The target is bacterial Putative redox-active disulfide protein 2.

Target sequence: MLFKKKARCNGASEQGESKIEEKGIYVLGSGCAKCNSLEENVKEALACLNIKEEVKHIRDFTLIAAMGVMTTPALVIDNKVVSYGKVLTTDECVQLIKNSRG

Starting nanobody (VHH) sequence: DVQLVESGGGLVQPGGSLRLSCAASGFTSNIRAMGWFRQAPGKEREFIGAIDAISGSTYYEVSEKGRFTISRDNSKNTLYLQMNSLRPEDTAVYYCAALAALSNGVLENYWGQGTLVTVSS

Backbone model:
């Protein structure tokens, strides 16, 4: 059987961490209600910290699988999974961002 | 619920090749992606590559430098890992994983028990 892969969003050589390896703040999930709530809370936390940074929502199933999270929604900060399987409160997001960014 | 069973591991000499299989059963129609990981003794689990279960698009860890190829037989719900030019540092337990979508949109990751690959002269 032939699997035809076509236009890709990966680099020339498939990099398991190439997109999420870029330092940043990522919400992983299919775009469900819980995923959207987490993304909102992370944006509020960034505002509280006066940080102007985009929150990236990753829906690509192969990238989510690459992180090996047990379930979504998941939060990744600077290449590390800091939470999965729950919708963090804004206060929890503040603490995780502070701990990760020093 | 998804069940994954890896097979095909064993002892192989440096420079050799090995093909691993991962048979998926249960609610396999909900699988959105499958992938391979490995864990060498004393090291953290390492991502190898993944495939989108619908499109067939693949995504690889760059460090394997094209020695490994992931493919899937949708009719058999079987994921494969073809490993070529094996080296002693490829010795590890190899795990299959499947990312499945639940009815509420949550994605859940299922893991196999692993299959041991030993590369030794």

All structures and effects on binding reported here are computed, not measured.

## Design 1: Val106 to Thr

If Val106 in the binder's CDR3 is replaced with Thr, binding is predicted to be far poorer. Val106 only grazes target Lys34, Thr71 and Thr72, yet the similarly sized, more polar Thr yields no reliable model of the complex. These light contacts do not explain so large a loss. The starting nanobody remains the parent sequence, the best so far and the basis for the next design.

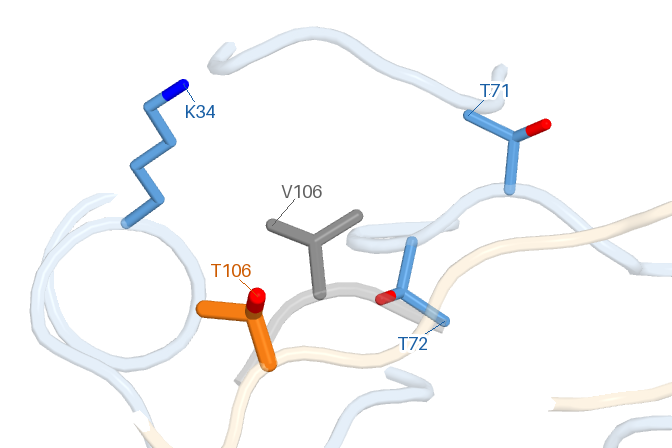
Binder Val106 (gray) to Thr (orange), with target Lys34, Thr71 and Thr72 (blue). Throughout, dashed lines are the polar contacts of just the one model drawn; the text goes by what most predictions agree on, which may be fewer bonds.

## Design 2: Thr58 to Ile and Leu99 to Ser

Together, Thr58 to Ile and Leu99 to Ser push predicted binding sharply downward. Thr58 in CDR2 has no stable contact, whereas Leu99 in CDR3 rests against Phe61, Ile64 and Ala65 on a target helix. The small, polar Ser probably forfeits this hydrophobic packing, although the two effects cannot be separated.

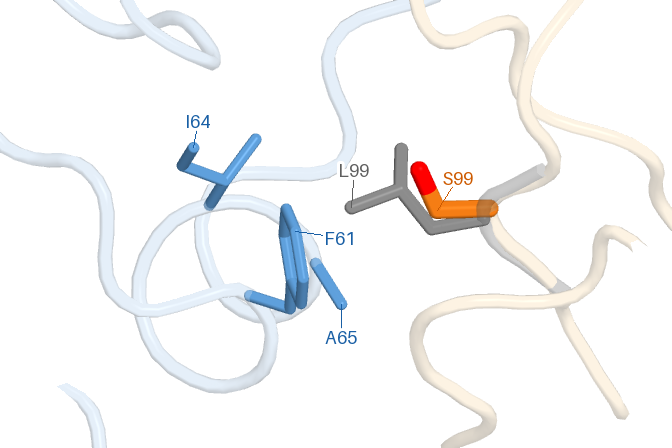
Leu99 to Ser, overlaid on the parent pose, with target Phe61, Ile64 and Ala65.

## Design 3: Gly105 to Ala

Against the target, the Gly105 to Ala variant is predicted to perform far worse than the parent sequence. The backbone of this CDR3 glycine hydrogen-bonds to target Ser30. Even a methyl group may crowd that approach or disfavor the loop shape it requires.

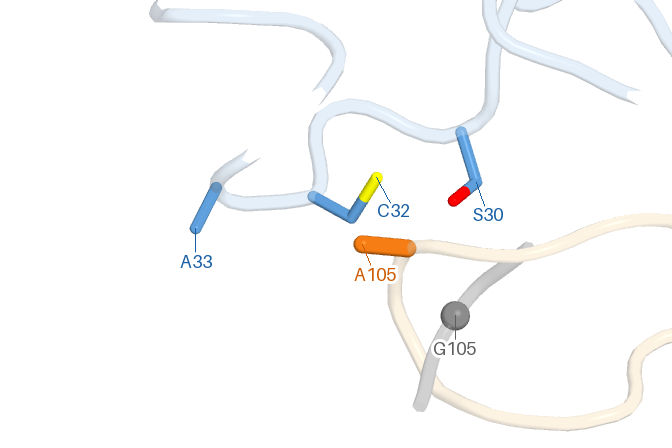
Gly105 to Ala, overlaid on the parent pose, with target Ser30, Cys32 and Ala33.

## Design 4: Ala50 to His

Next to the parent sequence, the Ala50 to His variant is expected to bind much more weakly. Ala50 in CDR2 sits against Thr62 of the target helix, where an imidazole ring probably lacks room. The variant cannot be placed on the target with confidence.

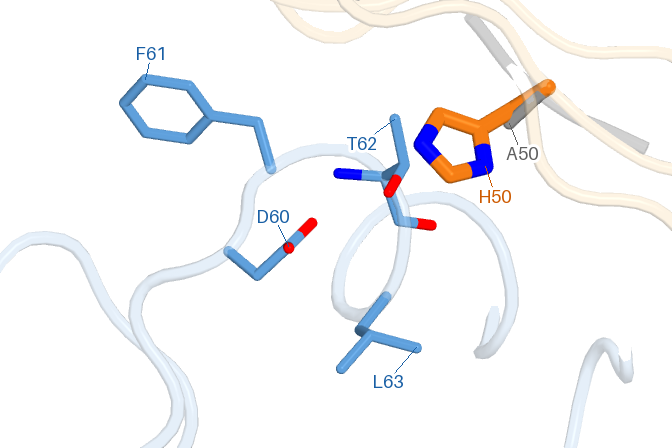
Ala50 to His, overlaid on the parent pose, with target Asp60, Phe61, Thr62 and Leu63.

## Design 5: Ala33 to Gly

Upon replacement of binder Ala33 with Gly, the complex is predicted to form far less readily. This CDR1 alanine contacts target Phe61. Gly removes the methyl group and adds backbone flexibility, either of which could explain the loss.

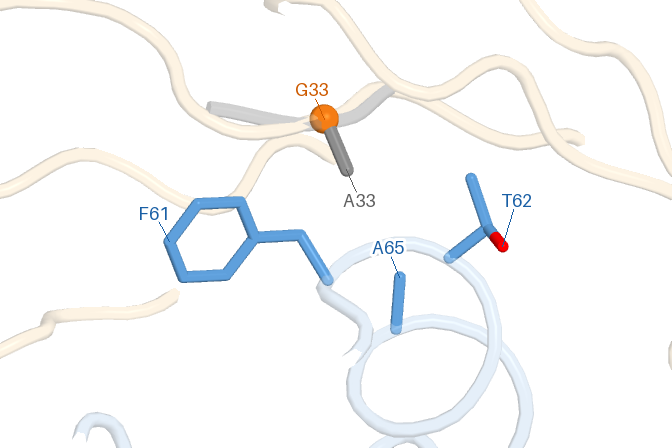
Binder Ala33 to Gly, overlaid on the parent pose, with target Phe61, Thr62 and Ala65.

## Design 6: Asn104 to Ile

If Asn104 is replaced with Ile, binding is expected to be much poorer. Asn104 in CDR3 makes only marginal contact with target Cys32, which does not account for the result. A branched, hydrophobic side chain may suit this part of the loop poorly.

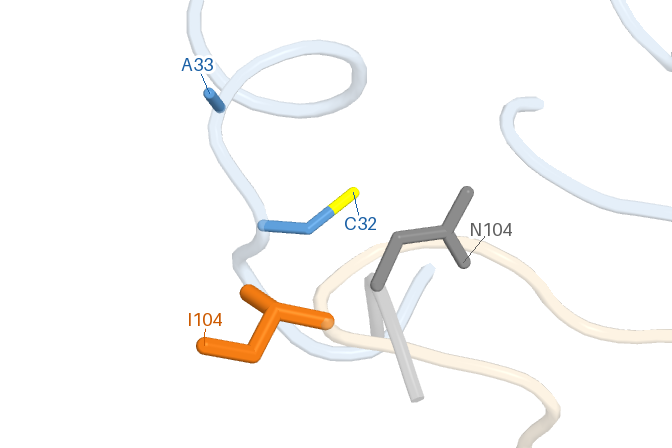
Asn104 to Ile, overlaid on the parent pose, with target Cys32 and Ala33.

## Design 7: Leu107 to Val

Leu107 to Val drives computed binding steeply downward. Leu107 in CDR3 nestles among target Ser30, Phe61, Ile64 and Thr72, while its backbone hydrogen-bonds to Thr71 and Thr72. Val is also hydrophobic, but it is shorter and probably cannot fill this pocket.

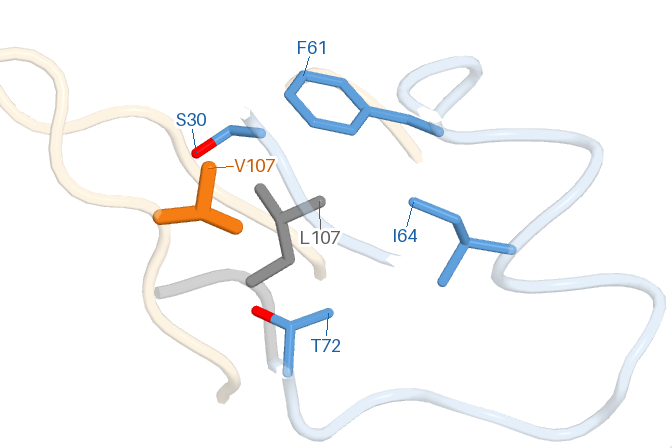
Leu107 to Val, with target Ser30, Phe61, Ile64 and Thr72.

## Design 8: Leu99 to Glu and Val106 to Gly

The variant combining Leu99 to Glu and Val106 to Gly performs far worse than the parent sequence in the prediction. Glu would bring a charge against target Phe61, Ile64 and Ala65, the nonpolar partners of Leu99. Gly would remove the light contacts of Val106 and may loosen CDR3. Either could be responsible.

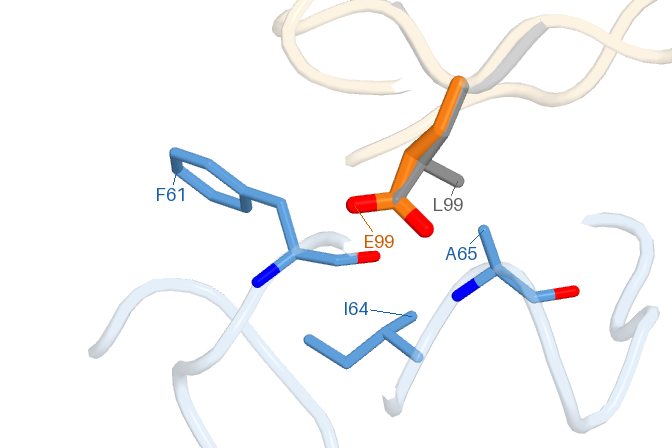
Leu99 to Glu, overlaid on the parent pose, with target Phe61, Ile64 and Ala65.

## Design 9: Ala50 to Tyr

Compared with the parent sequence, the Ala50 to Tyr variant is predicted to bind far worse. Like His, Tyr puts a ring where a methyl group meets target Thr62, and no dependable complex emerges. Both results suggest that space here is tight.

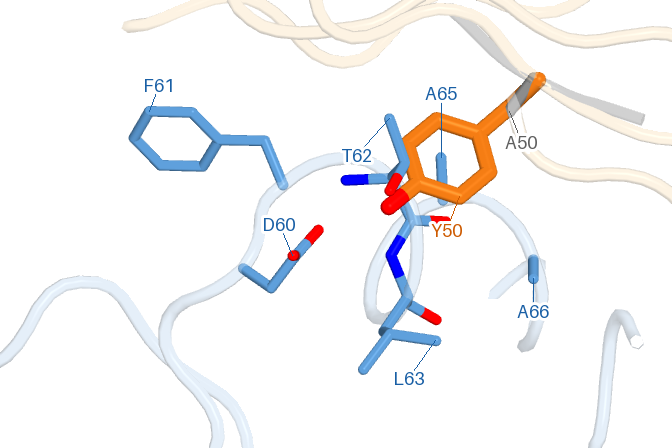
Ala50 to Tyr, overlaid on the parent pose, with target residues including Phe61, Thr62, Leu63 and Ala66.

## Design 10: Gly56 to His

With Gly56 to His, the modelled complex forms much less readily. Gly56 in CDR2 has no persistent target contact, so contacts offer no explanation. The loop may need a backbone conformation that glycine adopts more easily.

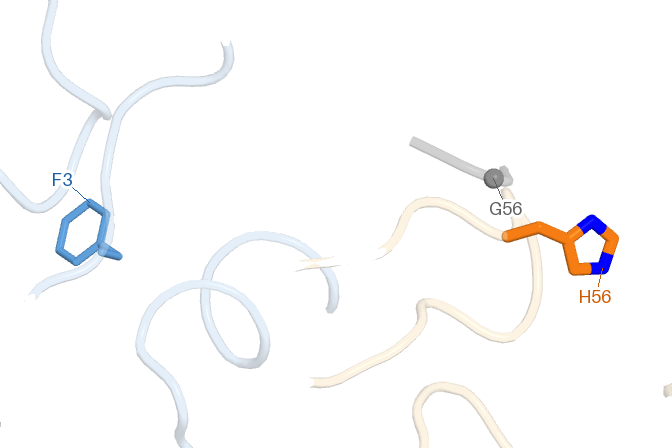
Gly56 to His, with target Phe3.

## Design 11: Ala33 to Asn and Leu107 to Ala

If binder Ala33 to Asn is combined with Leu107 to Ala, predicted binding is far poorer. Both original residues touch target Phe61. Asn would set a polar amide beside that ring, and Ala would leave the leucine's pocket largely empty, so both may contribute.

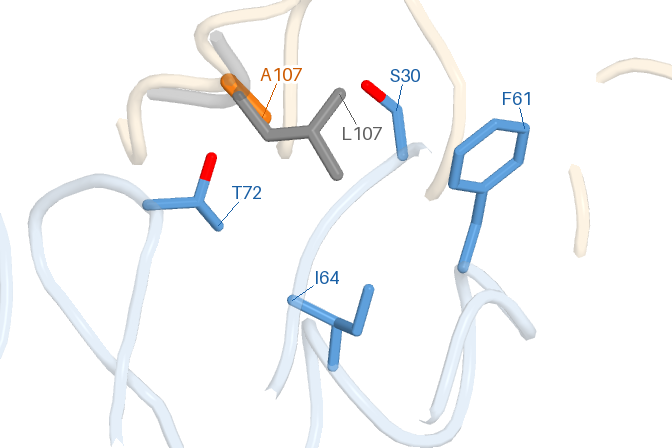
Leu107 to Ala, overlaid on the parent pose, with target Ser30, Phe61, Ile64 and Thr72.

## Design 12: Arg32 to Asp and Leu107 to Thr

Arg32 to Asp and Leu107 to Thr jointly push expected binding far downward. Arg32 in CDR1 lies against target Phe61, which the short, acidic Asp may not reach. Thr shares the short reach of Val at position 107 and adds polarity. Neither effect is isolated, and the parent sequence is still the starting nanobody.

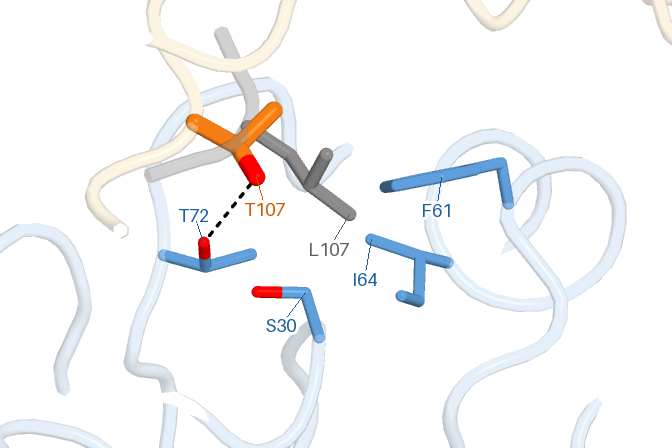
Leu107 to Thr, with target Ser30, Phe61, Ile64 and Thr72.

## Design 13: Glu108 to Lys

Against the target, the Glu108 to Lys variant is predicted to perform better than the parent sequence. Glu108 in CDR3 only brushes target Met70 and Thr71, whereas Lys packs against Thr71, plausibly through its longer aliphatic chain. The binder also shifts, losing the hydrogen bond from its Leu107 backbone to target Thr71 and the contact of its framework Trp111 with target Met70. The new packing or the reversed charge may outweigh these losses. Lys108 is carried forward.

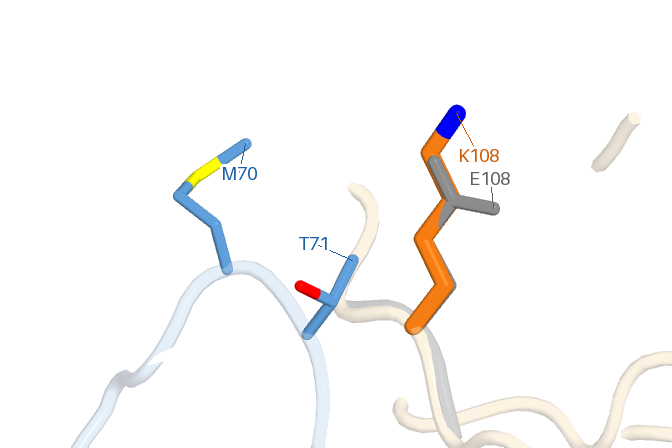
Glu108 to Lys, with target Met70 and Thr71.

## Design 14: Ala33 to Ile and Leu99 to Arg

Next to the new parent sequence, a binder with Ala33 to Ile and Leu99 to Arg is expected to bind far worse. Ile may crowd target Phe61, while Arg would place a long, charged side chain on the nonpolar patch that Leu99 covers. Their separate effects are unknown, and neither is kept.

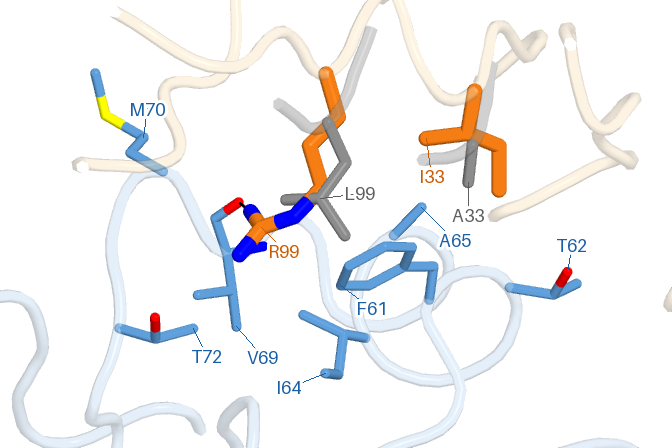
Binder Leu99 to Arg and Ala33 to Ile, with target residues including Phe61, Thr62, Ile64 and Ala65.

## Design 15: Asn109 to Met

Upon replacement of Asn109 with Met, the complex is predicted to form far more readily. Asn109 in CDR3 hydrogen-bonds to the backbone of target Val69. Met gives up that bond, keeps the packing and main-chain hydrogen bond with target Met70, and adds contacts with target Ala65 and Gly68. Covering this nonpolar surface appears to be worth more than the polar bond. Met109 joins Lys108 in the parent sequence.

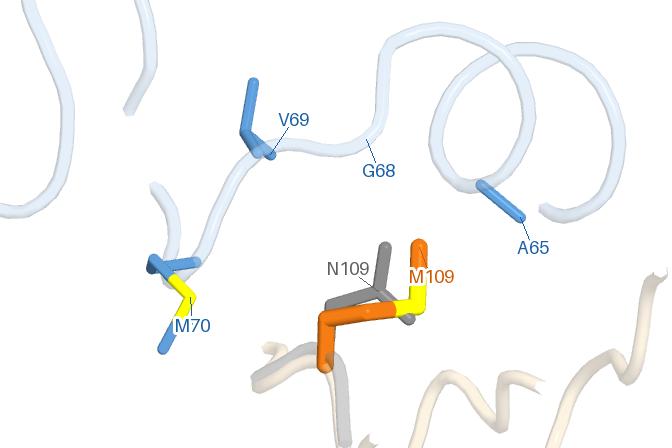
Asn109 to Met, with target Ala65, Gly68, Val69 and Met70.

## Design 16: Gly105 to Val

If Gly105 is replaced with Val, computed binding is much poorer. Val touches target Cys32, but the backbone hydrogen bond to Ser30 disappears and the binder moves. Its Leu107 loses contact with target Ser30 and Ile64, and its Met109 no longer packs against target Met70. As with Ala, a side chain here seems to disturb the seating of CDR3, and Gly105 stays.

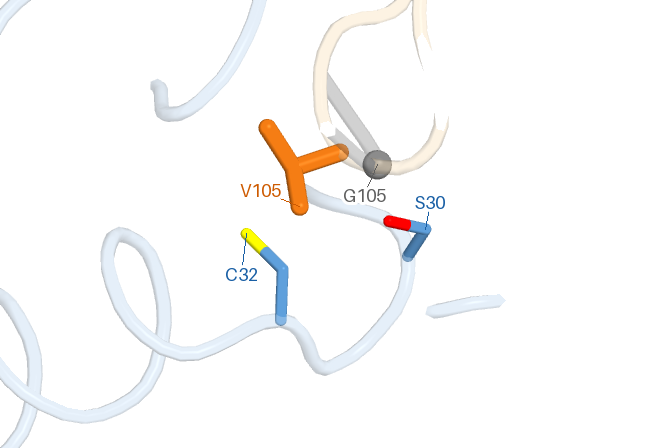
Gly105 to Val, with target Ser30 and Cys32.

## Design 17: Ile54 to Gly and Asn104 to Asp

Together, Ile54 to Gly and Asn104 to Asp push predicted binding upward. Position 54 in CDR2 has no stable target contact before or after. Where Asn104 only skims target Cys32, Asp forms a salt bridge with target Lys34, and binder Leu107 gains contact with target Gly29. The charge pair is the likelier cause, although neither replacement is tested alone. Both are kept.

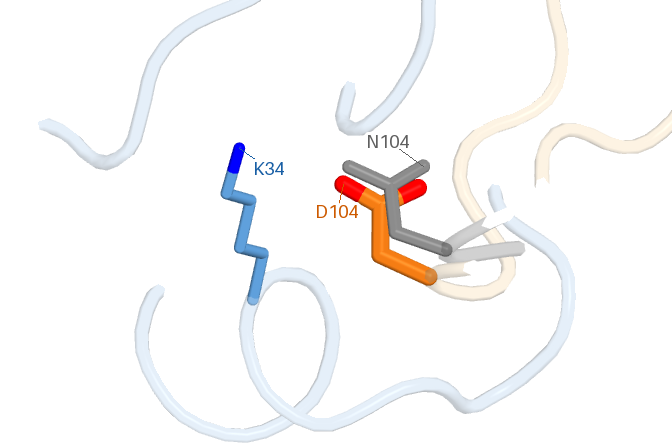
Asn104 to Asp, with target Lys34.

## Final design and target preferences

Design 17 is the best of the series, with far better predicted binding than the start and a confidently modelled interface. It carries Ile54 to Gly, Asn104 to Asp, Glu108 to Lys and Asn109 to Met.

Final sequence: DVQLVESGGGLVQPGGSLRLSCAASGFTSNIRAMGWFRQAPGKEREFIGAIDAGSGSTYYEVSEKGRFTISRDNSKNTLYLQMNSLRPEDTAVYYCAALAALSDGVLKMYWGQGTLVTVSS

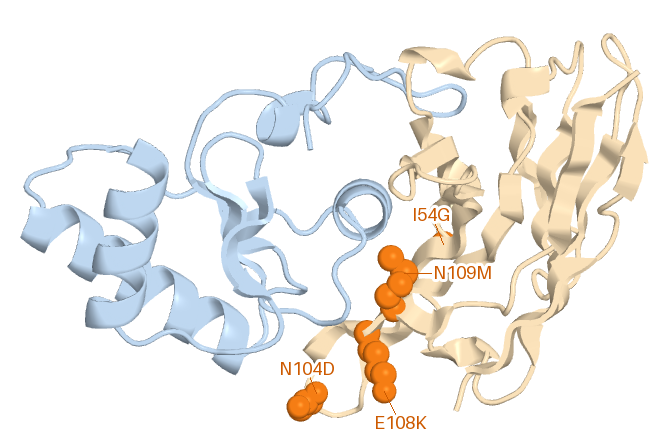
The final complex, with the target in pale blue, the binder in pale orange and side chains that differ from the start as orange spheres.

The predictions favor close, largely nonpolar packing along the target helix from Phe61 to Ala66. Binder Arg32, Ala33, Leu99 and Leu107 surround target Phe61, while binder Phe47, Ala50 and Tyr59 cover the neighboring helix surface. Among the residues tried, Leu is preferred at binder position 107 and Ala at 33 and 50. Leu also appears to suit position 99, though it is changed only in pairs.

Along the adjoining target loops, the predictions favor CDR3 backbone hydrogen bonds to target Ser30, Met70 and Thr72, with Gly at binder position 105, Val at 106, Lys at 108 and a flexible, hydrophobic Met at 109. An acidic residue at 104, facing target Lys34, probably helps. They disfavor rings at binder position 50, side chains at 105, shorter residues at 107 and probably polar or charged residues at 99. They also disfavor His at 56, Ile at 104 and Thr at 106, so a position with little target contact is not necessarily free to vary.